Substitutions in a minibinder against a head decoration protein

The binder covered a surface made mostly of β-strands, with a few adjoining loop residues, on a head decoration protein from Alphaproteobacteria. Valine, alanine and glycine made up much of this surface, alongside larger nonpolar side chains, threonines and several charged residues.

Target sequence: MSLTPALGRDDAALLTPRFCAVETSLTAGGAGDNAEITGGQIDLRDDFGTKRFASLTLVLAARATLTAGQALALKAVRFEHSDDANTWSDVEPGATVLTLPSSAGGTVTGAAVLGCNLLEAKRFVRAKFTPDLSAGTTDVAKVGAVYVLSSPTEY

Starting sequence of the 87-residue helical minibinder: QRLYESDEELIREAAEIIREYFGEEAAERLLRYAEEEDPESREILIRSIADSAYLFKLIFGPEGEGMSEEELYRRAEELVERIRRRQ

A model of the two together, with the target as the first chain:
């Protein structure tokens, strides 16, 4: 039995990136700080034609310019899923997945991942996360997030 | 189903991008995390990290400065497709 990849793509088409979120203006005590970000919604049934995926990875990255002794954290990081895109529930409880400390101050960077098993997920999925700059009057950060869908299940 | 022949090359490129923009510790942590997974999960994770490293190079590098969210995503999709075609 031959494989039936969507649109005749080869095995490299098993990875499908999607934009999740970006925050370019995060400032300590101001824009974006301790404000929950909701990632873009994914419709697992309609967004990909007949293609279905078994796994979803959230990849988070951040760059922060911090005063000495301060940190950026990405907190409450989790996936939500839903049958109707109106009522959402957590796939698993959220957690802090990245903490960027700056003992001497300056620019620090880092990245983290969070996986989601889609075989038992509801139709709609999205990520949630909260960037948190500790204390500092001039601290700033940029955060980017992407989804990668993988391991298609062909029908 | 055809395996992605240059997984090692892709991983190396991704590690260099992560190292350049996110530091040595971040690059090593992601690579070590990938090594600790079972073989199937590891391949998925490594490819996801690699694809995302190119997206983050676009987001955090000079090319992406000033781009809208939508333009960043569009450019990122083009970049991923170009990488896949090299294989």
């Amino acid at each position: 039995m031959s494989l039936t990849p969507a649109l005749g793509r080869d095995d490299a088409a098993l990875l499908t990136p999607r934009f999740c979120a970006v925050e370019t203006s995060l400032t300590a005590g101001g824009a974006g700080d301790n404000a929950e970000i909701t990632g873009g919604q994914i419709d697992l049934r309609d967004d990909f034609g007949t293609k279905r995926f078994a796994s979803l990875t959230l990849v988070l990255a951040a760059r922060a310019t911090l005063t000495a002794g301060q940190a950026l954290a990405l907190k409450a990081v989790r996936f939500e899923h839903s049958d109707d895109a109106n009522t959402w529930s957590d796939v698993e409880p959220g957690a802090t997945v990245l903490t960027l400390p700056s003992s001497a101050g300056g620019t620090v960077t880092g990245a983290a991942v969070l996986g989601c098993n889609l075989l038992e997920a509801k139709r709609f999925v999205r990520a949630k996360f909260t960037p948190d700059l500790s204390a500092g009057t001039t601290d700033v950060a940029k955060v980017g997030a992407v989804y990668v869908l993988s391991s298609p299940t062909e029908y | 189903q055809r395996l992605y022949e240059s997984d090692e090359e892709l991983i190396r490129e991704a590690a260099e991008i992560i190292r350049e923009y996110f530091g040595e510790e971040a690059a090593e942590r992601l690579l070590r995390y990938a090594e600790e997974e079972d073989p199937e999960s590891r391949e998925i994770l490594i490819r996801s990290i690699a694809d995302s490293a190119y997206l983050f190079k676009l987001i955090f590098g000079p090319e992406g400065e000033g781009m809208s969210e939508e333009e960043l995503y569009r450019r990122a999709e083009e970049l991923v497709e170009r990488i896949r075609r090299r294989q």

The structures and binding effects described here, however plausible, were computed and not measured. Each trial altered the best design so far, called the template, and was compared with it.

Trial 1 combined Y21G and D51M. Binder Y21, in helix 1, made a backbone hydrogen bond to target T109, while D51, in helix 3, only grazed target L15. Predicted affinity was essentially unaltered, and the template was kept. G21 made a backbone hydrogen bond to target R63 and M51 rested on target P17, but binder R29 and V80 lost their contacts with target A111 and P17, respectively. Gains and losses may have cancelled.

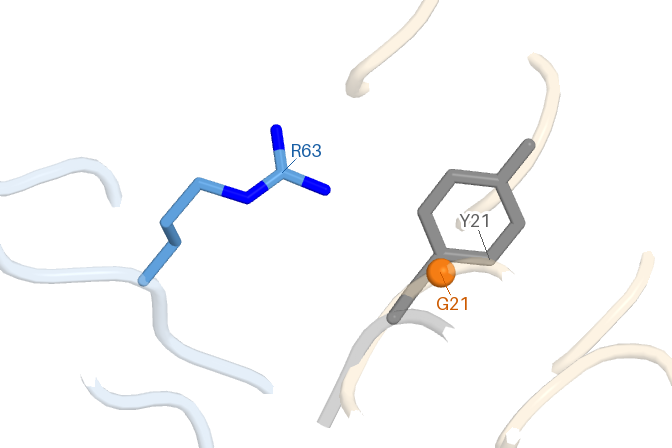
Y21G beside target R63, with the old side chain gray, the new one orange and target residues blue, as in all close-ups. Dashes in these pictures mark polar contacts in a single prediction; the text follows the consensus of the predictions, so the two can differ.

Trial 2 paired F56Y with Y73R. Binder F56, in helix 3, lay across target V59, A61, G144, A145 and V146. Y73, in helix 4, leaned on target R18 and F19 and hydrogen-bonded to R18. The predicted effect on binding was unfavorable. The variant could not be placed reliably on the target, so its contacts were unknown. A hydroxyl on a nonpolar patch or a positive charge near target R18 could each have been costly, but the pairing did not separate them.

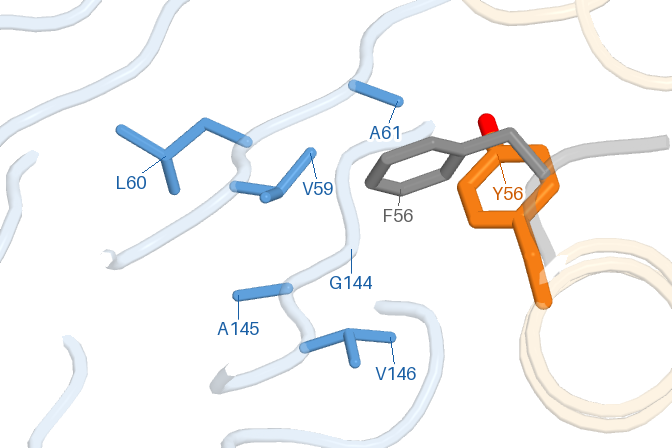
F56Y with target V59, A61 and G144 to V146.

Trial 3 made F60Y in helix 3, where the phenylalanine touched target A61, R63, K142 and V143. Against this target, the prediction for F60Y was unfavorable. No dependable binding arrangement emerged. Tyrosine adds only a hydroxyl, which suggested that the site lacked either room or a hydrogen-bonding partner at the tip of the ring.

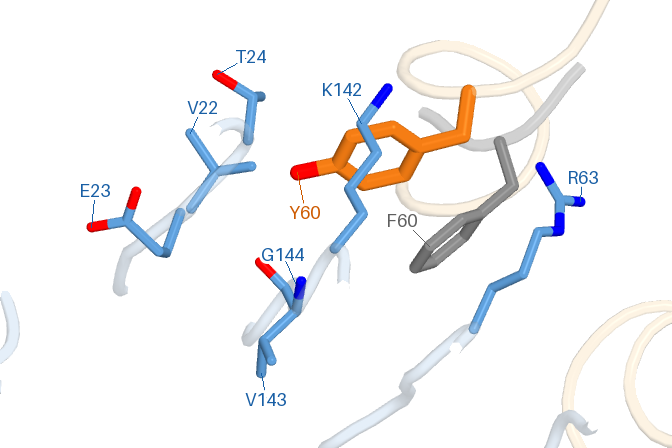
F60Y, laid onto the template's pose, near target R63, K142 and V143.

Trial 4 made F22Q in helix 1. Binder F22 sat against target A61, T109 and G110, with a backbone hydrogen bond to T109. Edited this way, the binder was expected to bind less strongly. Its position on the target became uncertain. Glutamine can make the same backbone bonds, so the likelier cost was exchanging a nonpolar side chain for a polar one.

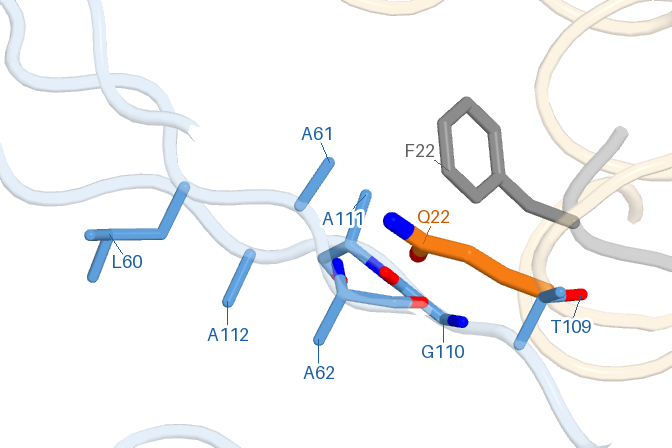
F22Q, laid onto the template's pose, near target A61, T109 and G110.

Trial 5 made F56R, replacing the ring that covered target V59, A61 and G144 to V146. With F56R in place, the modelled binder engaged the target less well than the template did, and its contacts could not be assigned. Those small target residues offer nothing to offset a buried charge, so the patch probably needed a nonpolar partner, a reading also consistent with trial 2.

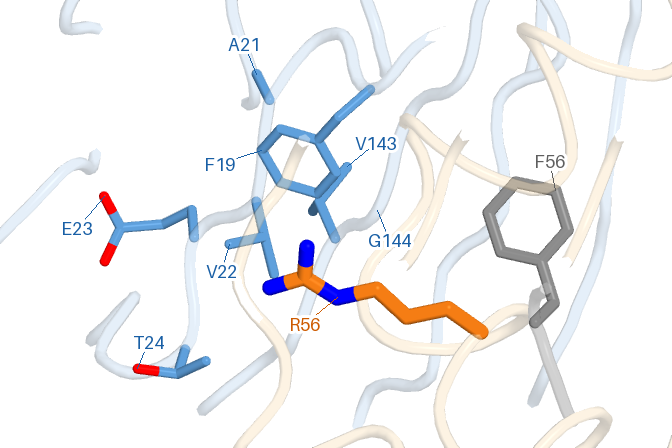
F56R, laid onto the template's pose, near target F19, V22, V143 and G144.

Trial 6 made I49R in helix 3, at a residue with no consistent contact with the target. The modelling suggested that I49R hindered recognition, and it gave no trustworthy placement. Lost contacts could not explain this. Isoleucine may have supported the binder's own fold, or the longer, charged arginine may have intruded on nearby nonpolar target surface.

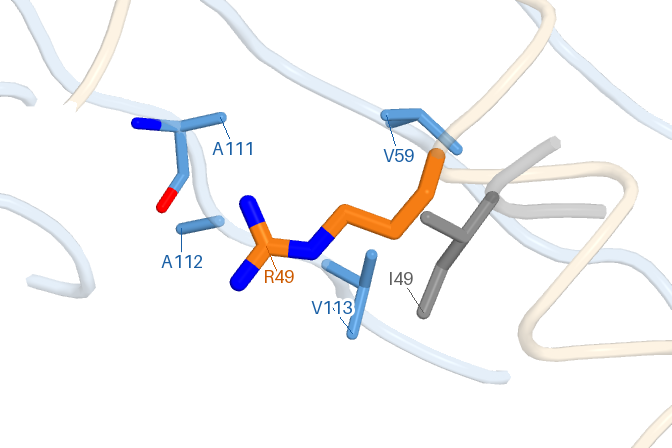
I49R, laid onto the template's pose, near target V59 and A111 to V113.

Trial 7 made G23A in the loop after helix 1, where the glycine formed a backbone hydrogen bond to target T109. Predicted affinity was compromised, and the bound arrangement was unresolved. Glycine can adopt backbone angles that strain other residues, so even an added methyl group may have disturbed this turn.

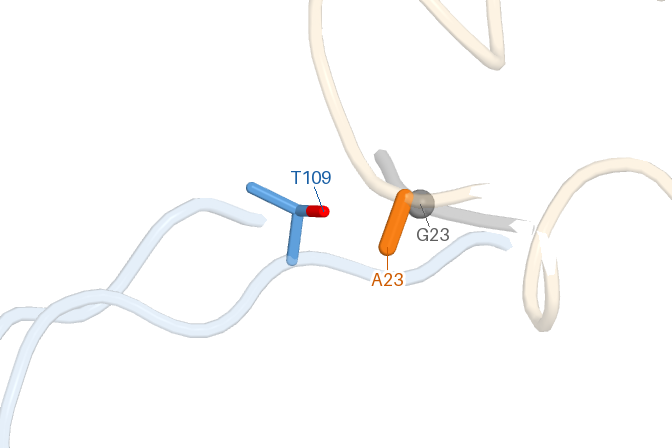
G23A, laid onto the template's pose, beside target T109.

Trial 8 combined Y21N and E69M. Binder Y21 had its backbone hydrogen bond to target T109, and E69, in helix 4, lay against target F19. The computed verdict on binding was unfavorable, with no reliable picture of the new contacts. Losing the tyrosine had been tolerated in trial 1, alongside D51M, so the missing ring alone was a weak explanation. Asparagine itself, the methionine or both could have been responsible.

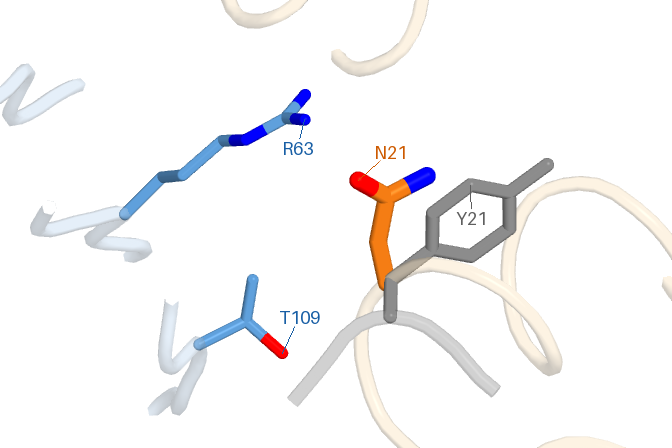
Y21N with target R63 and T109.

Trial 9 combined Y33R and S52A. Binder Y33, in helix 2, rested on target V113, and S52, in helix 3, on target V59. For this pair the prediction was favorable, and both substitutions entered the template. A52 touched target V146 as well as V59, while R33 made no lasting contact. Elsewhere, binder L72 gained contact with target V22, but R29 lost its hydrogen bond to target A111, E77 its salt bridge with target R18, and R84 its packing against target A12. Alanine favors helices and suits a valine surface better than serine does, which could explain the gain, although neither substitution was tested alone.

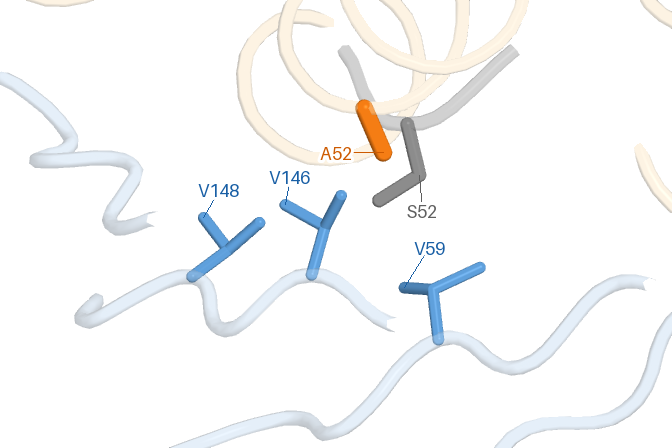
S52A with target V59, V146 and V148.

Trial 10 applied E65H and Y73F to the new template. Binder E65, in a loop, brushed target R63 and K142, while Y73 now lay against target F19 only. So edited, the binder was expected to bind far less strongly, and it could not be positioned with confidence. The old contacts did not explain so large a drop. Removing a negative charge near two basic target residues may have mattered, as may losing the tyrosine hydroxyl.

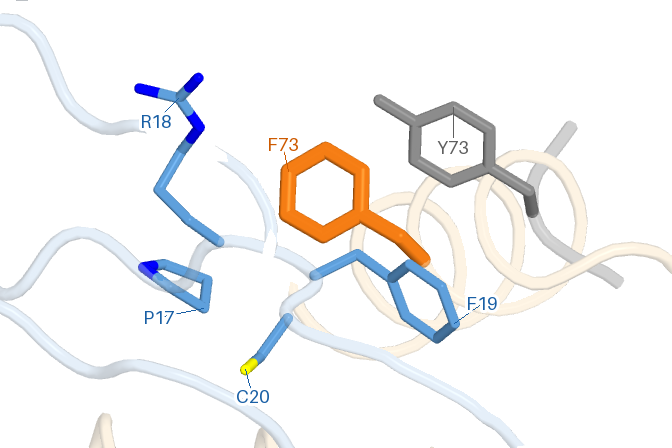
Y73F, laid onto the template's pose, near target P17, R18 and F19.

Trial 11 paired S48Q with M67E. Binder S48, in helix 3, sat against target V148, and the loop residue M67 made only glancing contact with target T24. With both in place, predicted engagement was far worse than the template's, and no clear binding mode remained. Glutamine may have been too long for the gap between helix and strand, though the new charge at position 67 could also have been to blame.

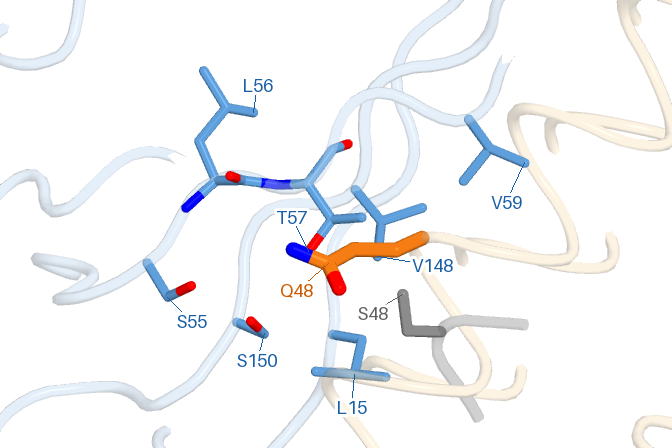
S48Q, laid onto the template's pose, near target T57, V148 and S150.

Trial 12 made F60Q. In this template, binder F60 nestled against target A61 to R63 and K142 to G144, with a backbone hydrogen bond to R63. The modelling suggested that F60Q greatly hindered recognition, leaving the new contacts undefined. Arginine and lysine have long hydrocarbon stems that can flank a ring, and a smaller, polar amide probably filled that space poorly.

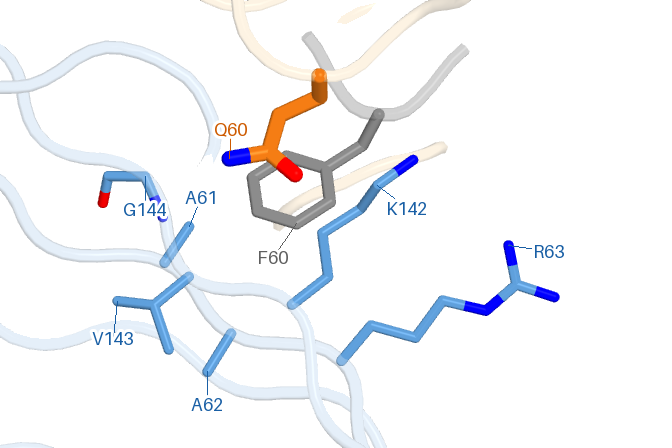
F60Q with target A61 to R63 and K142 to G144.

Trial 13 combined F60D and Y73R, replacing the same phenylalanine and the tyrosine that lay on target F19. Predicted affinity was severely compromised, and the variant had no convincing placement. Aspartate might seem a match for target R63 and K142, but it is short and costly to strip of water. Any attraction apparently failed to repay the lost packing, although the share due to Y73R was unknown.

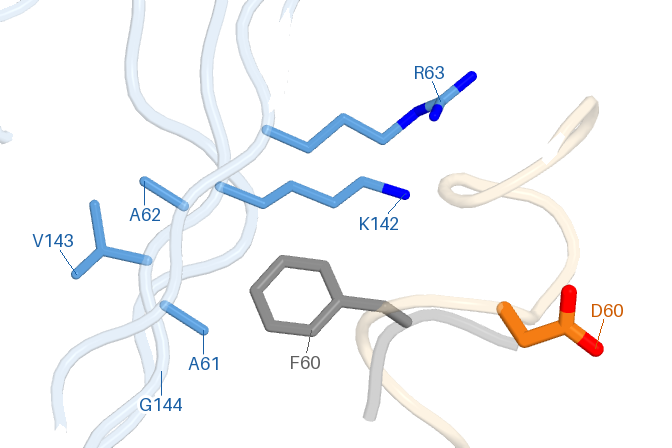
F60D with target A61, R63, K142 and V143.

Trial 14 made F60K alone, again replacing the ring beside target R63 and K142. The computed effect on binding was strongly unfavorable, and the bound geometry was uncertain. Lysine probably lost the ring's broad contact while adding repulsion from those basic neighbors. Together, the variants at position 60 pointed to a closely fitted site for a nonpolar side chain.

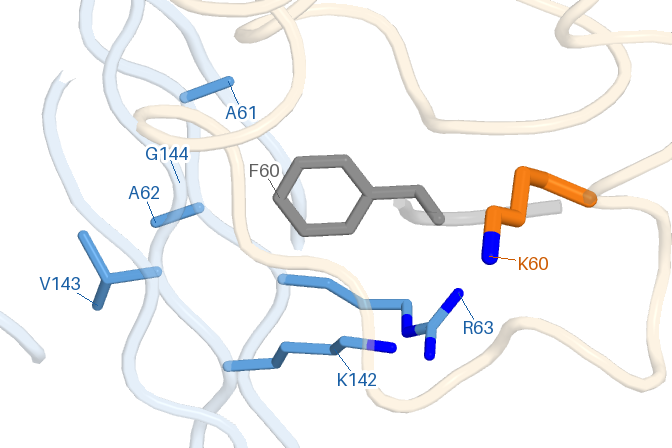
F60K, laid onto the template's pose, near target R63, K142 and V143.

Trial 15 made F22I, where the template's phenylalanine touched target A61 and T109. The prediction for F22I was strongly favorable, and the substitution was kept. I22 lay against target T109 and made a backbone hydrogen bond to target R63. Binder Y21 also gained a backbone hydrogen bond to R63, and binder E25 gained hydrogen bonding to T109, while F60 gave up its backbone bond to R63 and its contact with target A62. Isoleucine is smaller than phenylalanine but, unlike glutamine, remains nonpolar, which may have let the end of helix 1 and the start of helix 2 settle more closely on the strands.

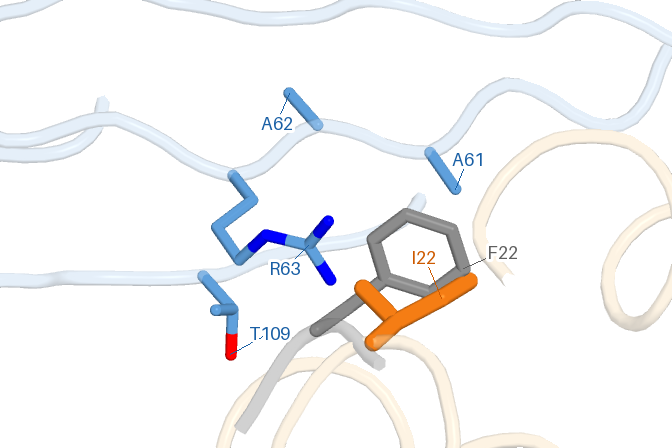
F22I, with the old binder laid onto the new pose, near target A61, R63 and T109.

The best design overall carried F22I, Y33R and S52A, and was predicted to bind far better than the starting design, with a confidently modelled interface.

Final sequence: QRLYESDEELIREAAEIIREYIGEEAAERLLRRAEEEDPESREILIRSIADAAYLFKLIFGPEGEGMSEEELYRRAEELVERIRRRQ

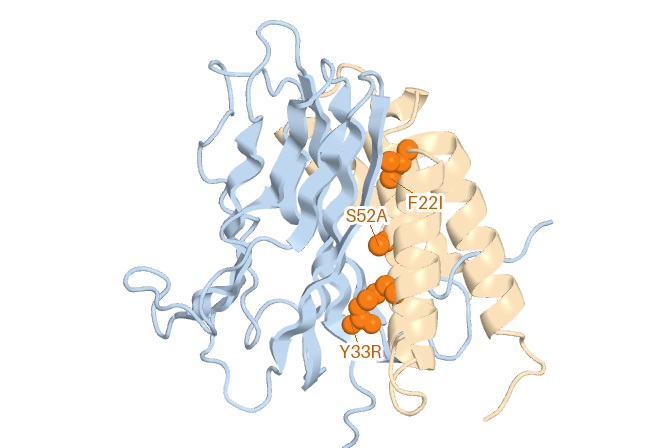
The whole final complex, with the target pale blue, the binder pale orange and side chains that differ from the start as orange spheres.

The predictions favored a binder that laid a largely nonpolar face of helix 3 across the target's strands. Phenylalanine was preferred at position 56, over target V59, A61 and G144 to V146, and at position 60, beside target R63 and K142. Small side chains appeared to suit positions 52 and 48, facing target valines, though that evidence came from paired substitutions. On one flank, binder L55, I59 and helix 4 covered target P17, F19 and V22, with E69 and Y73 retained but never tested singly. On the other, the predictions favored isoleucine at position 22 and glycine at 23, with nearby backbone hydrogen bonds to target R63 and T109. They argued against polar or charged replacements at positions 22, 56 and 60, even an added hydroxyl at 60, and against arginine in place of I49, although that isoleucine made no steady contact with the target.